The target is a DUF559 domain-containing protein from Corynebacterium.

Target sequence: MRRAPLESWARAQILTADLPEITSVEPQVPVLGGSRRVDLMVNGFLVVETDGELKYDGSTGVAPTEQMRRDRERDRELSNAGIPRMHVTYGDLANVVKGESRFIRMLRETLQAHARRAA

Starting binder sequence: MAAGYSRREERELRRALRRFRERHAEVVAEAIANGDDELLDALAFVAVIQWLRARGSGRPPRYLRRYRDSRPERPSDSFAWFRELLIELR

In silico complex, binder last:
Amino acid sequence: MRRAPLESWARAQILTADLPEITSVEPQVPVLGGSRRVDLMVNGFLVVETDGELKYDGSTGVAPTEQMRRDRERDRELSNAGIPRMHVTYGDLANVVKGESRFIRMLRETLQAHARRAA
Amino acid sequence: MAAGYSRREERELRRALRRFRERHAEVVAEAIANGDDELLDALAFVAVIQWLRARGSGRPPRYLRRYRDSRPERPSDSFAWFRELLIELR
């Protein structure tokens, strides 16, 4: 199955960012016993989901309002299962300040926060 | 081959892609070895964005907006061209 372009872009940013906080990134990971598949999993625990604009304009064959409902349902299932997750937009990937995208900054901060709680 | 680029811009882009490949040699080499075309397209995307930012462009050019669409299909032939450059440079 072909992966969405934003997912691959996020993965490429992770792999080229050289963040010491990151030990692994895996695409298309099954969760909830295989009933759901997430875009990326970082360090074996943190889900990263990419939100594309076409997803909400009906081009996928699903009405935009139905797609939003499905996304909320998926989010609820992951939240109820205690799976930590980030949502990433095109703007997060494209907005670069001092050589670092907003996405990579958010990811680093999230991983650092999780490491502090475990300490 | 990149539509809308001058000969000078093409030379600059090729140099930028070469430097990117050298800087991230293990990541690029592994993606090539695995035949991971989608990751190679995305790595080329990162490199092109870095090159455009170095030129003083503050906004992504319109061909980068195709990634915003998040379509399941492969990127256009234009982005396949960047991937092919990344693979061919040594």

All structures here are computed, and every effect on binding is an estimate from those models that has not been tested by experiment.

The first candidate is P72E, which is predicted to bind about the same as the starting design. Pro72, in a binder loop, only grazes the target's Arg2 and Arg3. A glutamate could in principle pair with either arginine, but it finds no lasting partner, and the binder's Glu38 loses its salt bridge to Arg3. The starting design remains the best design so far.

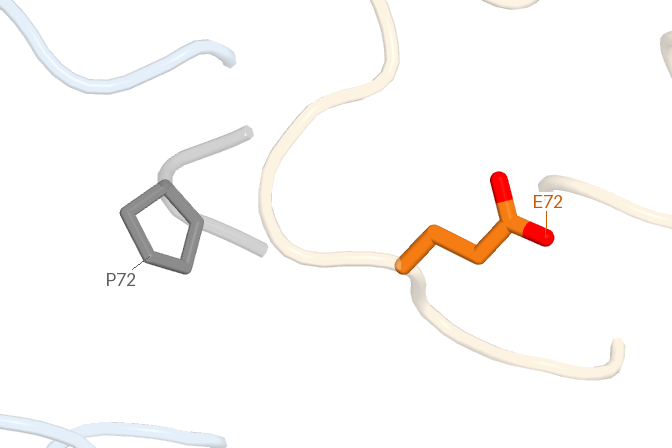
P72E, with the old binder laid onto the new pose, the old side chain gray and the new one orange; target residues, blue in the close-ups, are too distant to be drawn here. The close-ups each come from a single predicted structure, whose polar contacts are dashed; some don't hold up in repeat predictions, and the text doesn't count them.

With L43E/Y67F in place, the modeled binder falls far short of the best design so far. Leu43, on the binder's third helix, rests against the target's Ala12, while Tyr67, on the fourth, lies against the target's Pro5, Leu6 and Trp9. The candidate cannot be placed reliably, so there are no new contacts to read. Burying a carboxylate against alanine is probably costly, but the lost tyrosine hydroxyl may also matter.

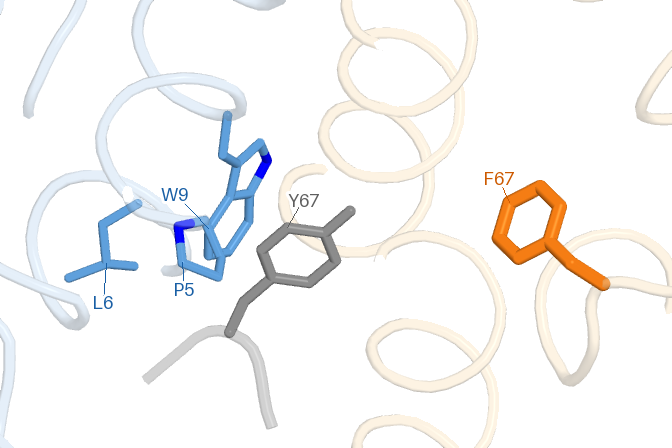
Y67F, with the variant laid onto the earlier design's pose, beside the target's Pro5, Leu6 and Trp9.

D36G leaves the predicted affinity about level. The binder's loop residue Asp36 forms salt bridges with the target's Arg3 and Arg11. Glycine keeps neither, and the bridge from binder Glu38 to Arg3 goes too. These ion pairs seem to contribute little net energy, perhaps because water solvates the separated charges nearly as well.

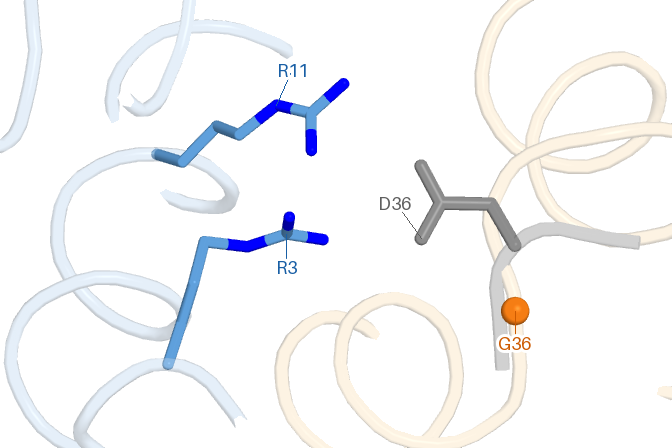
D36G, with the target's Arg3 and Arg11.

Following P72W, computed binding is essentially unaltered. Where the proline hardly reached the target, the large indole lies against its Ala4, Pro5, Leu6 and Leu54. Meanwhile the binder's Tyr67 loses contact with target Trp9, and Glu38 its salt bridge to Arg3. The new nonpolar packing may simply be offset by what is given up.

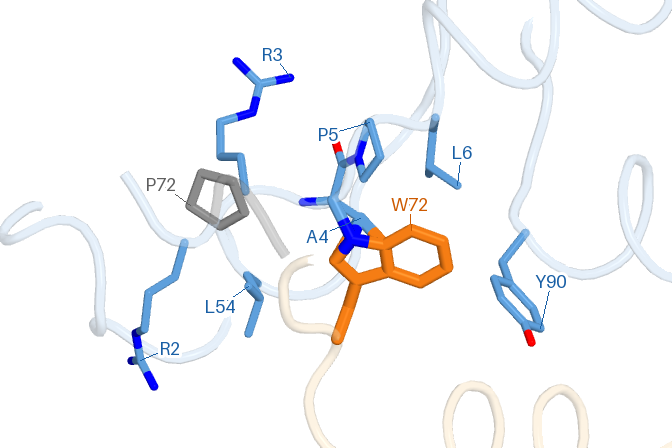
P72W, with the old binder laid onto the new pose, among target residues including Ala4, Pro5, Leu6 and Leu54.

R71L brings no predicted gain and no loss. Arg71, in the same binder loop, leans on the target's Leu54, whereas the leucine turns to the target's Trp9. An indole is a reasonable partner for leucine, but binder Tyr67 comes away from both Pro5 and Trp9, so this looks like another exchange of contacts.

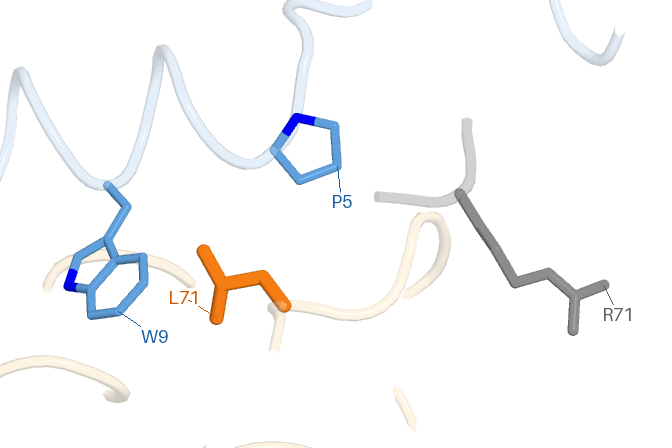
R71L, with the old binder laid onto the new pose, near the target's Pro5 and Trp9.

All told, I49F/D69F is expected to bind no differently from the best design so far. On the third helix, Phe49 keeps the isoleucine's contact with target Trp9 and also reaches Ala94 and Val96. On the fourth, Phe69 only brushes the target's Leu54, against which the aspartate sat. The pose shifts, and the binder's Tyr67, Arg68 and Arg71 lose their contacts with Trp9, Tyr90 and Leu54, respectively. The added aromatic bulk seems to rearrange the interface without improving it.

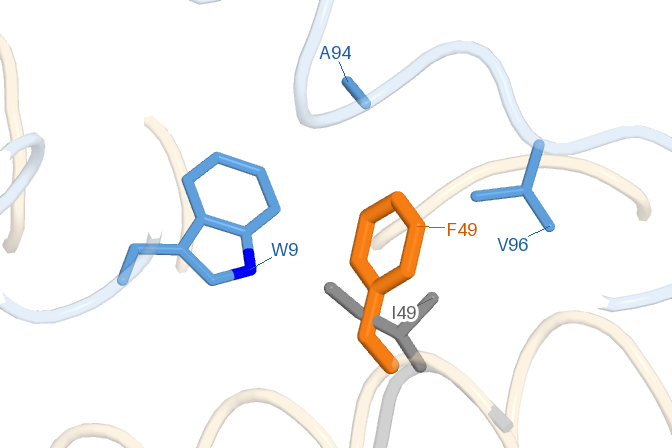
I49F, with the target's Trp9, Ala94 and Val96.

Set against the best design so far, L39A/A42G is predicted to bind about the same. Both edits trim the binder's third helix. Leu39 covers the target's Arg11, Ala12 and Leu15, but alanine just skims Arg11. Ala42 sits against target Ser8, and glycine keeps only glancing contacts there and with Trp9 and Ala12. Binder Glu38 swaps its Arg3 salt bridge for a hydrogen bond to Ser8, which may compensate a little, though the contacts do not really explain why so much trimming is tolerated.

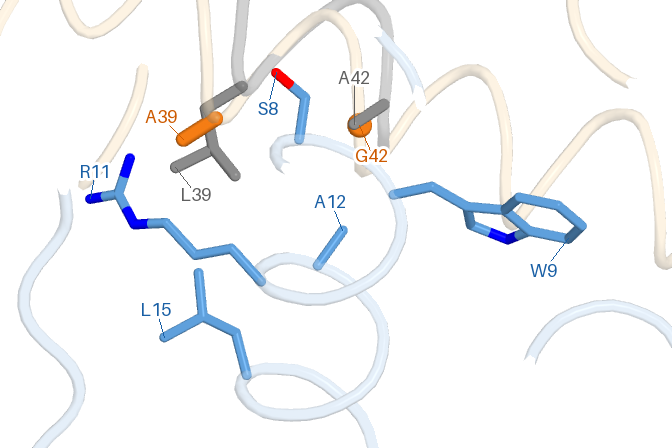
L39A/A42G, with the target's Ser8, Trp9, Arg11, Ala12 and Leu15.

With R53V/P72M in place, the binder appears in the models to match the best design so far. Arg53, on the third helix, hydrogen-bonds to the backbone of the target's Val96. Valine cannot do that, but makes a nonpolar contact with the same residue, which may serve about as well. Met72 in the binder loop forms no persistent contact.

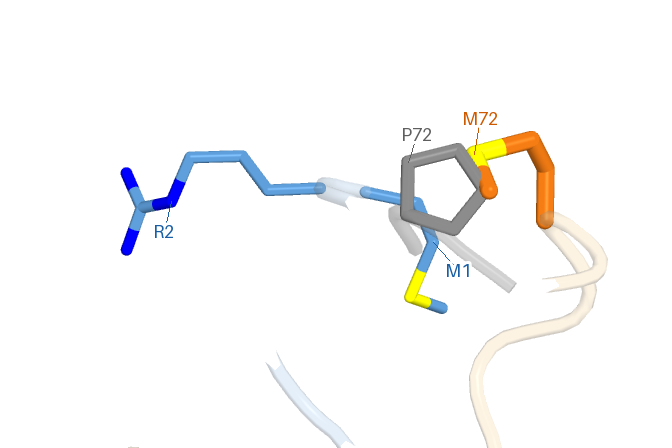
P72M, with the old binder laid onto the new pose, near the target's Met1 and Arg2.

For E38L, the predicted affinity stays at parity. Glu38, on the third helix, forms salt bridges with the target's Arg2 and Arg3, while leucine merely grazes Ser8. The pose shifts, bringing binder Pro72 against target Leu6 and taking Tyr67 off Pro5. Again, pairing with these arginines looks dispensable. The starting design still stands.

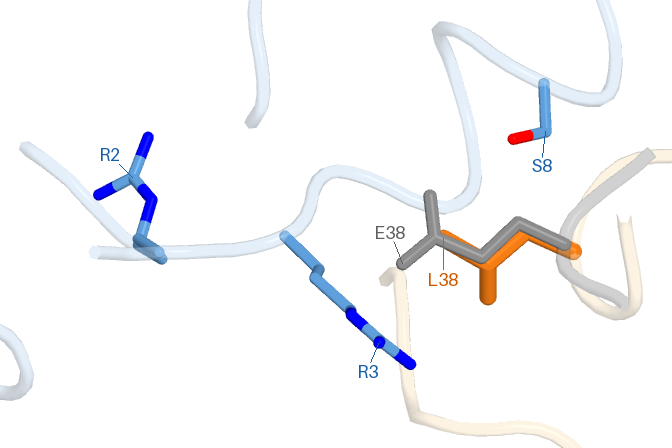
E38L, with the target's Arg2, Arg3 and Ser8.

Following F45L, predicted binding is enhanced. Position 45, on the binder's third helix, lies against the target's Trp9 as either phenylalanine or leucine, so the visible differences are elsewhere. Binder Ala42 now also meets Trp9, Arg66 meets Pro5, and Glu38 settles against Ser8 while losing its Arg3 salt bridge. A plausible reading is that the smaller, more adaptable leucine lets the binder seat more snugly around the indole. F45L is carried forward, and this candidate becomes the best design so far.

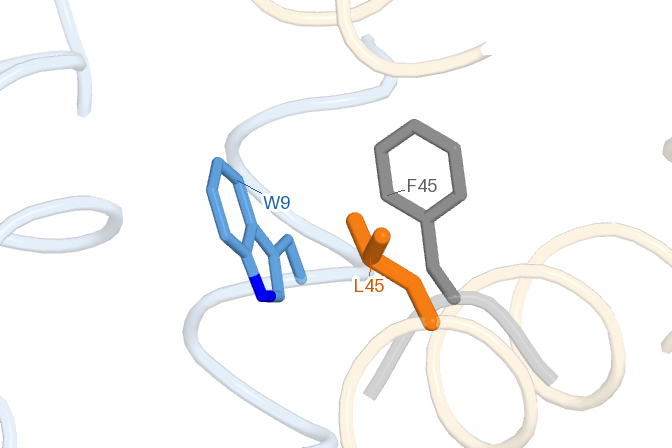
F45L, with the target's Trp9.

L39Y/Y67M is one to drop, as it is predicted to bind far worse. Tyr39 keeps the leucine's contacts with target Arg11 and Ala12 but misses Leu15. Met67 touches the same target residues as the tyrosine now does: Pro5, Leu6, Trp9 and Tyr90. The binder also loses the bridge from Asp36 to Arg11 and the contact of Arg66 with Pro5. These modest changes hardly account for so large a fall. A rigid ring may fit poorly at 39, or a flexible chain may be a poor substitute for one at 67, and this pair cannot tell us which.

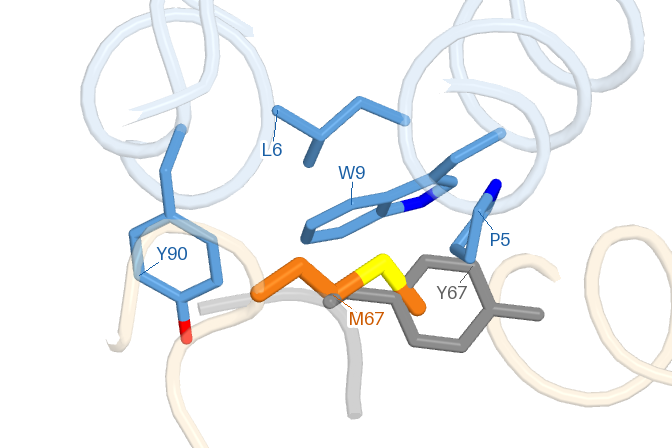
Y67M, with the target's Pro5, Leu6, Trp9 and Tyr90.

All told, L43R is expected to bind much more weakly than the best design so far. Leucine here covers the methyl group of the target's Ala12, and with arginine the complex has no dependable modeled arrangement. Since this edit stands alone, the damage belongs to position 43. A long, charged side chain probably cannot be accommodated against this small nonpolar patch, and the edit is discarded.

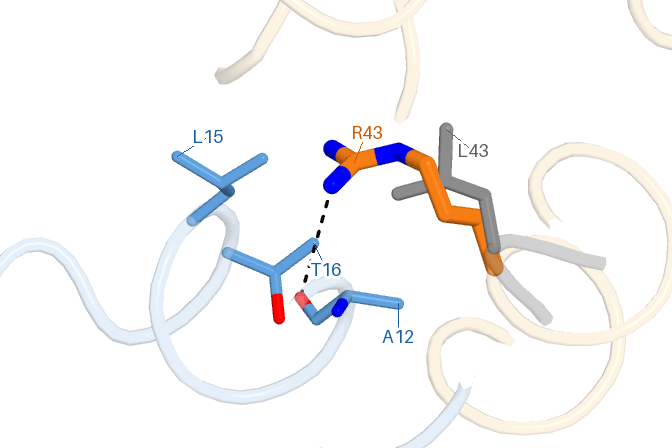
L43R, with the target's Ala12, Leu15 and Thr16.

Compared with the best design so far, E38M/L39E is predicted to bind more weakly. Met38 keeps the glutamate's contact with target Ser8 and adds Arg3. Glu39 gives up the leucine's packing against Arg11, Ala12 and Leu15 for a salt bridge to Arg11, while binder Asp36 loses its own bridge to that arginine. The binder's Arg53 gains packing with Val96 and Arg68 a salt bridge to Glu53, but Leu64 leaves Trp9 and Arg66 leaves Pro5. Trading nonpolar packing for ion pairs may be the cost, though neither edit is isolated. The F45L design stays in place.

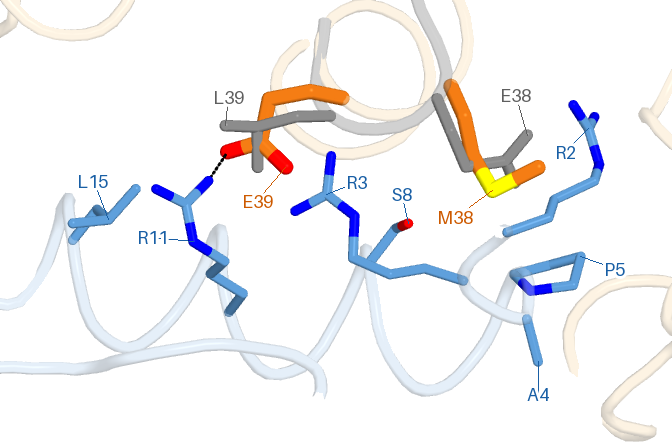
E38M/L39E, with target residues including Arg3, Ser8, Arg11 and Leu15.

With E26R/S70D in place, the binder is predicted to outbind the best design so far. Position 26, on the second helix, has no lasting target contact before or after. In the loop following the fourth helix, Ser70 has none either, but Asp70 lies against the target's Leu6 and hydrogen-bonds to its backbone. Leu6 is near the start of a helix, where free backbone NH groups are good partners for a carboxylate. That makes Asp70 the likelier contributor, although an indirect effect of Arg26 cannot be excluded. Both edits are carried forward with F45L.

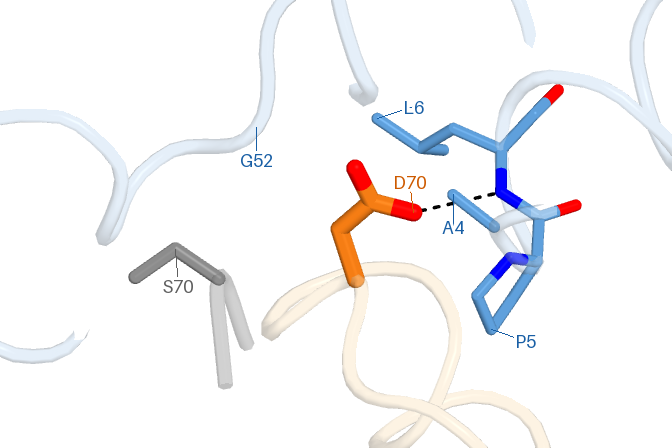
S70D, with the target's Ala4, Pro5, Leu6 and Gly52.

F20I/L43E gives a large loss in predicted affinity. Phe20, on the binder's first helix, rests against the target's Thr16, and Leu43 against Ala12. The candidate yields no trustworthy placement from which to read replacements for those contacts. Isoleucine at 20 cannot be judged separately, but every candidate with a charge at 43, of either sign, has fared very badly, which points to Glu43.

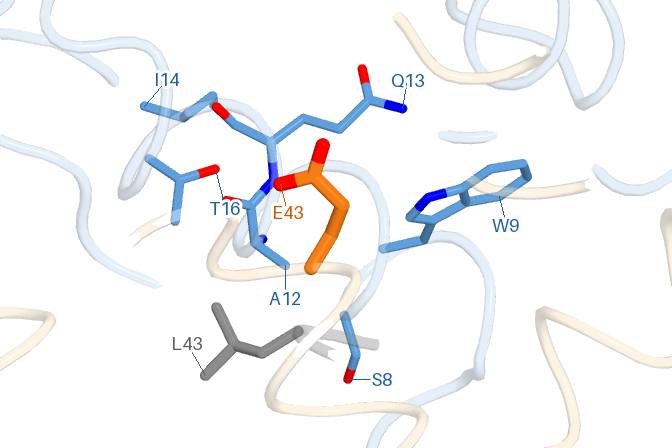
L43E, with the variant laid onto the earlier design's pose, among target residues including Trp9, Ala12, Gln13 and Thr16.

Following V46T, modeled binding is about unchanged. Val46, on the third helix, sits against the target's Ala12. Threonine has nearly the same shape and instead hydrogen-bonds to target Trp9, while binder Ile49 loses contact with that tryptophan. The hydroxyl finds a partner, but this may only repay the lost packing, and the valine is retained.

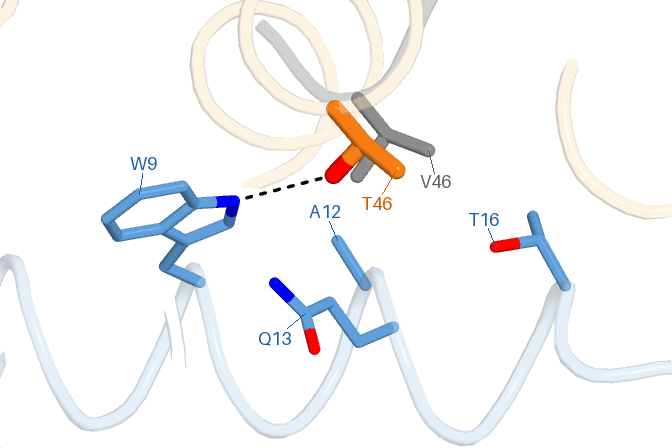
V46T, with the target's Trp9, Ala12, Gln13 and Thr16.

L43I is predicted to be neither a gain nor a loss. Isoleucine touches the target's Ala12 more lightly than leucine does, yet it keeps the position nonpolar and the same size. Together with the arginine and glutamate candidates, this suggests that an uncharged side chain of suitable bulk matters more here than the exact fit. Leucine stays.

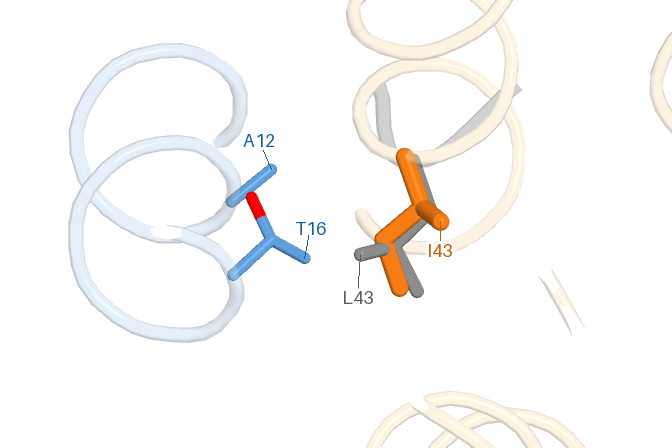
L43I, with the target's Ala12 and Thr16.

The best design overall carries E26R/F45L/S70D. It is predicted to bind better than the starting design, and its interface is modeled with confidence.

Final binder sequence: MAAGYSRREERELRRALRRFRERHARVVAEAIANGDDELLDALALVAVIQWLRARGSGRPPRYLRRYRDDRPERPSDSFAWFRELLIELR

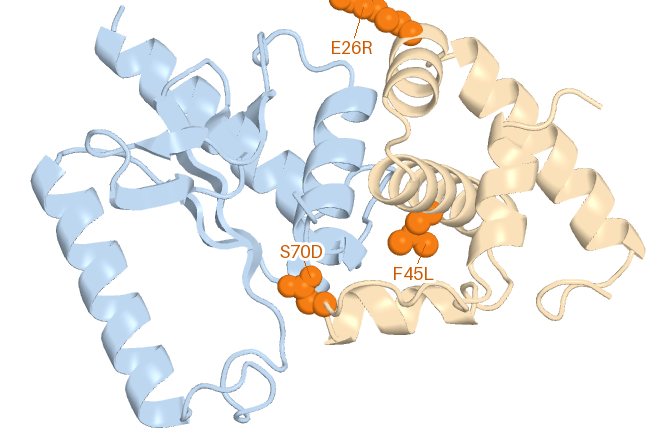
The whole final complex, with the target pale blue, the binder pale orange and the side chains that differ from the start as orange spheres.

The predictions favor a mostly nonpolar surface fitted to the target helix that runs from Pro5 to Thr16. Target Trp9 is central, surrounded by the binder's Ala42, Leu45, Ile49, Leu64 and Tyr67, and leucine is preferred to phenylalanine at 45. Target Ala12 is covered by the binder's Leu39, Leu43 and Val46. Position 43 needs an aliphatic residue such as leucine or isoleucine, and charge there is the clearest thing to avoid. Position 46 accepts valine or threonine. Leu39 and Tyr67 are prudent to keep: alanine is tolerated at 39, but candidates with tyrosine or glutamate there, or with Tyr67 replaced, all do worse in the models, though always with a second edit present.

Around this core, the binder's Phe20, His24 and Val27 meet the target's Thr16 and Leu15, while Arg68 and Asp69 engage its Glu53, Tyr90 and Leu54. The favored polar addition is an aspartate at binder position 70 that reaches the backbone of target Leu6, with the caveat that it arrives together with Arg26. Salt bridges from binder positions 36 and 38 to the target's arginines appear optional, and extra hydrophobic bulk at 49, 69 or 72 brings no predicted benefit when existing contacts are lost along with it.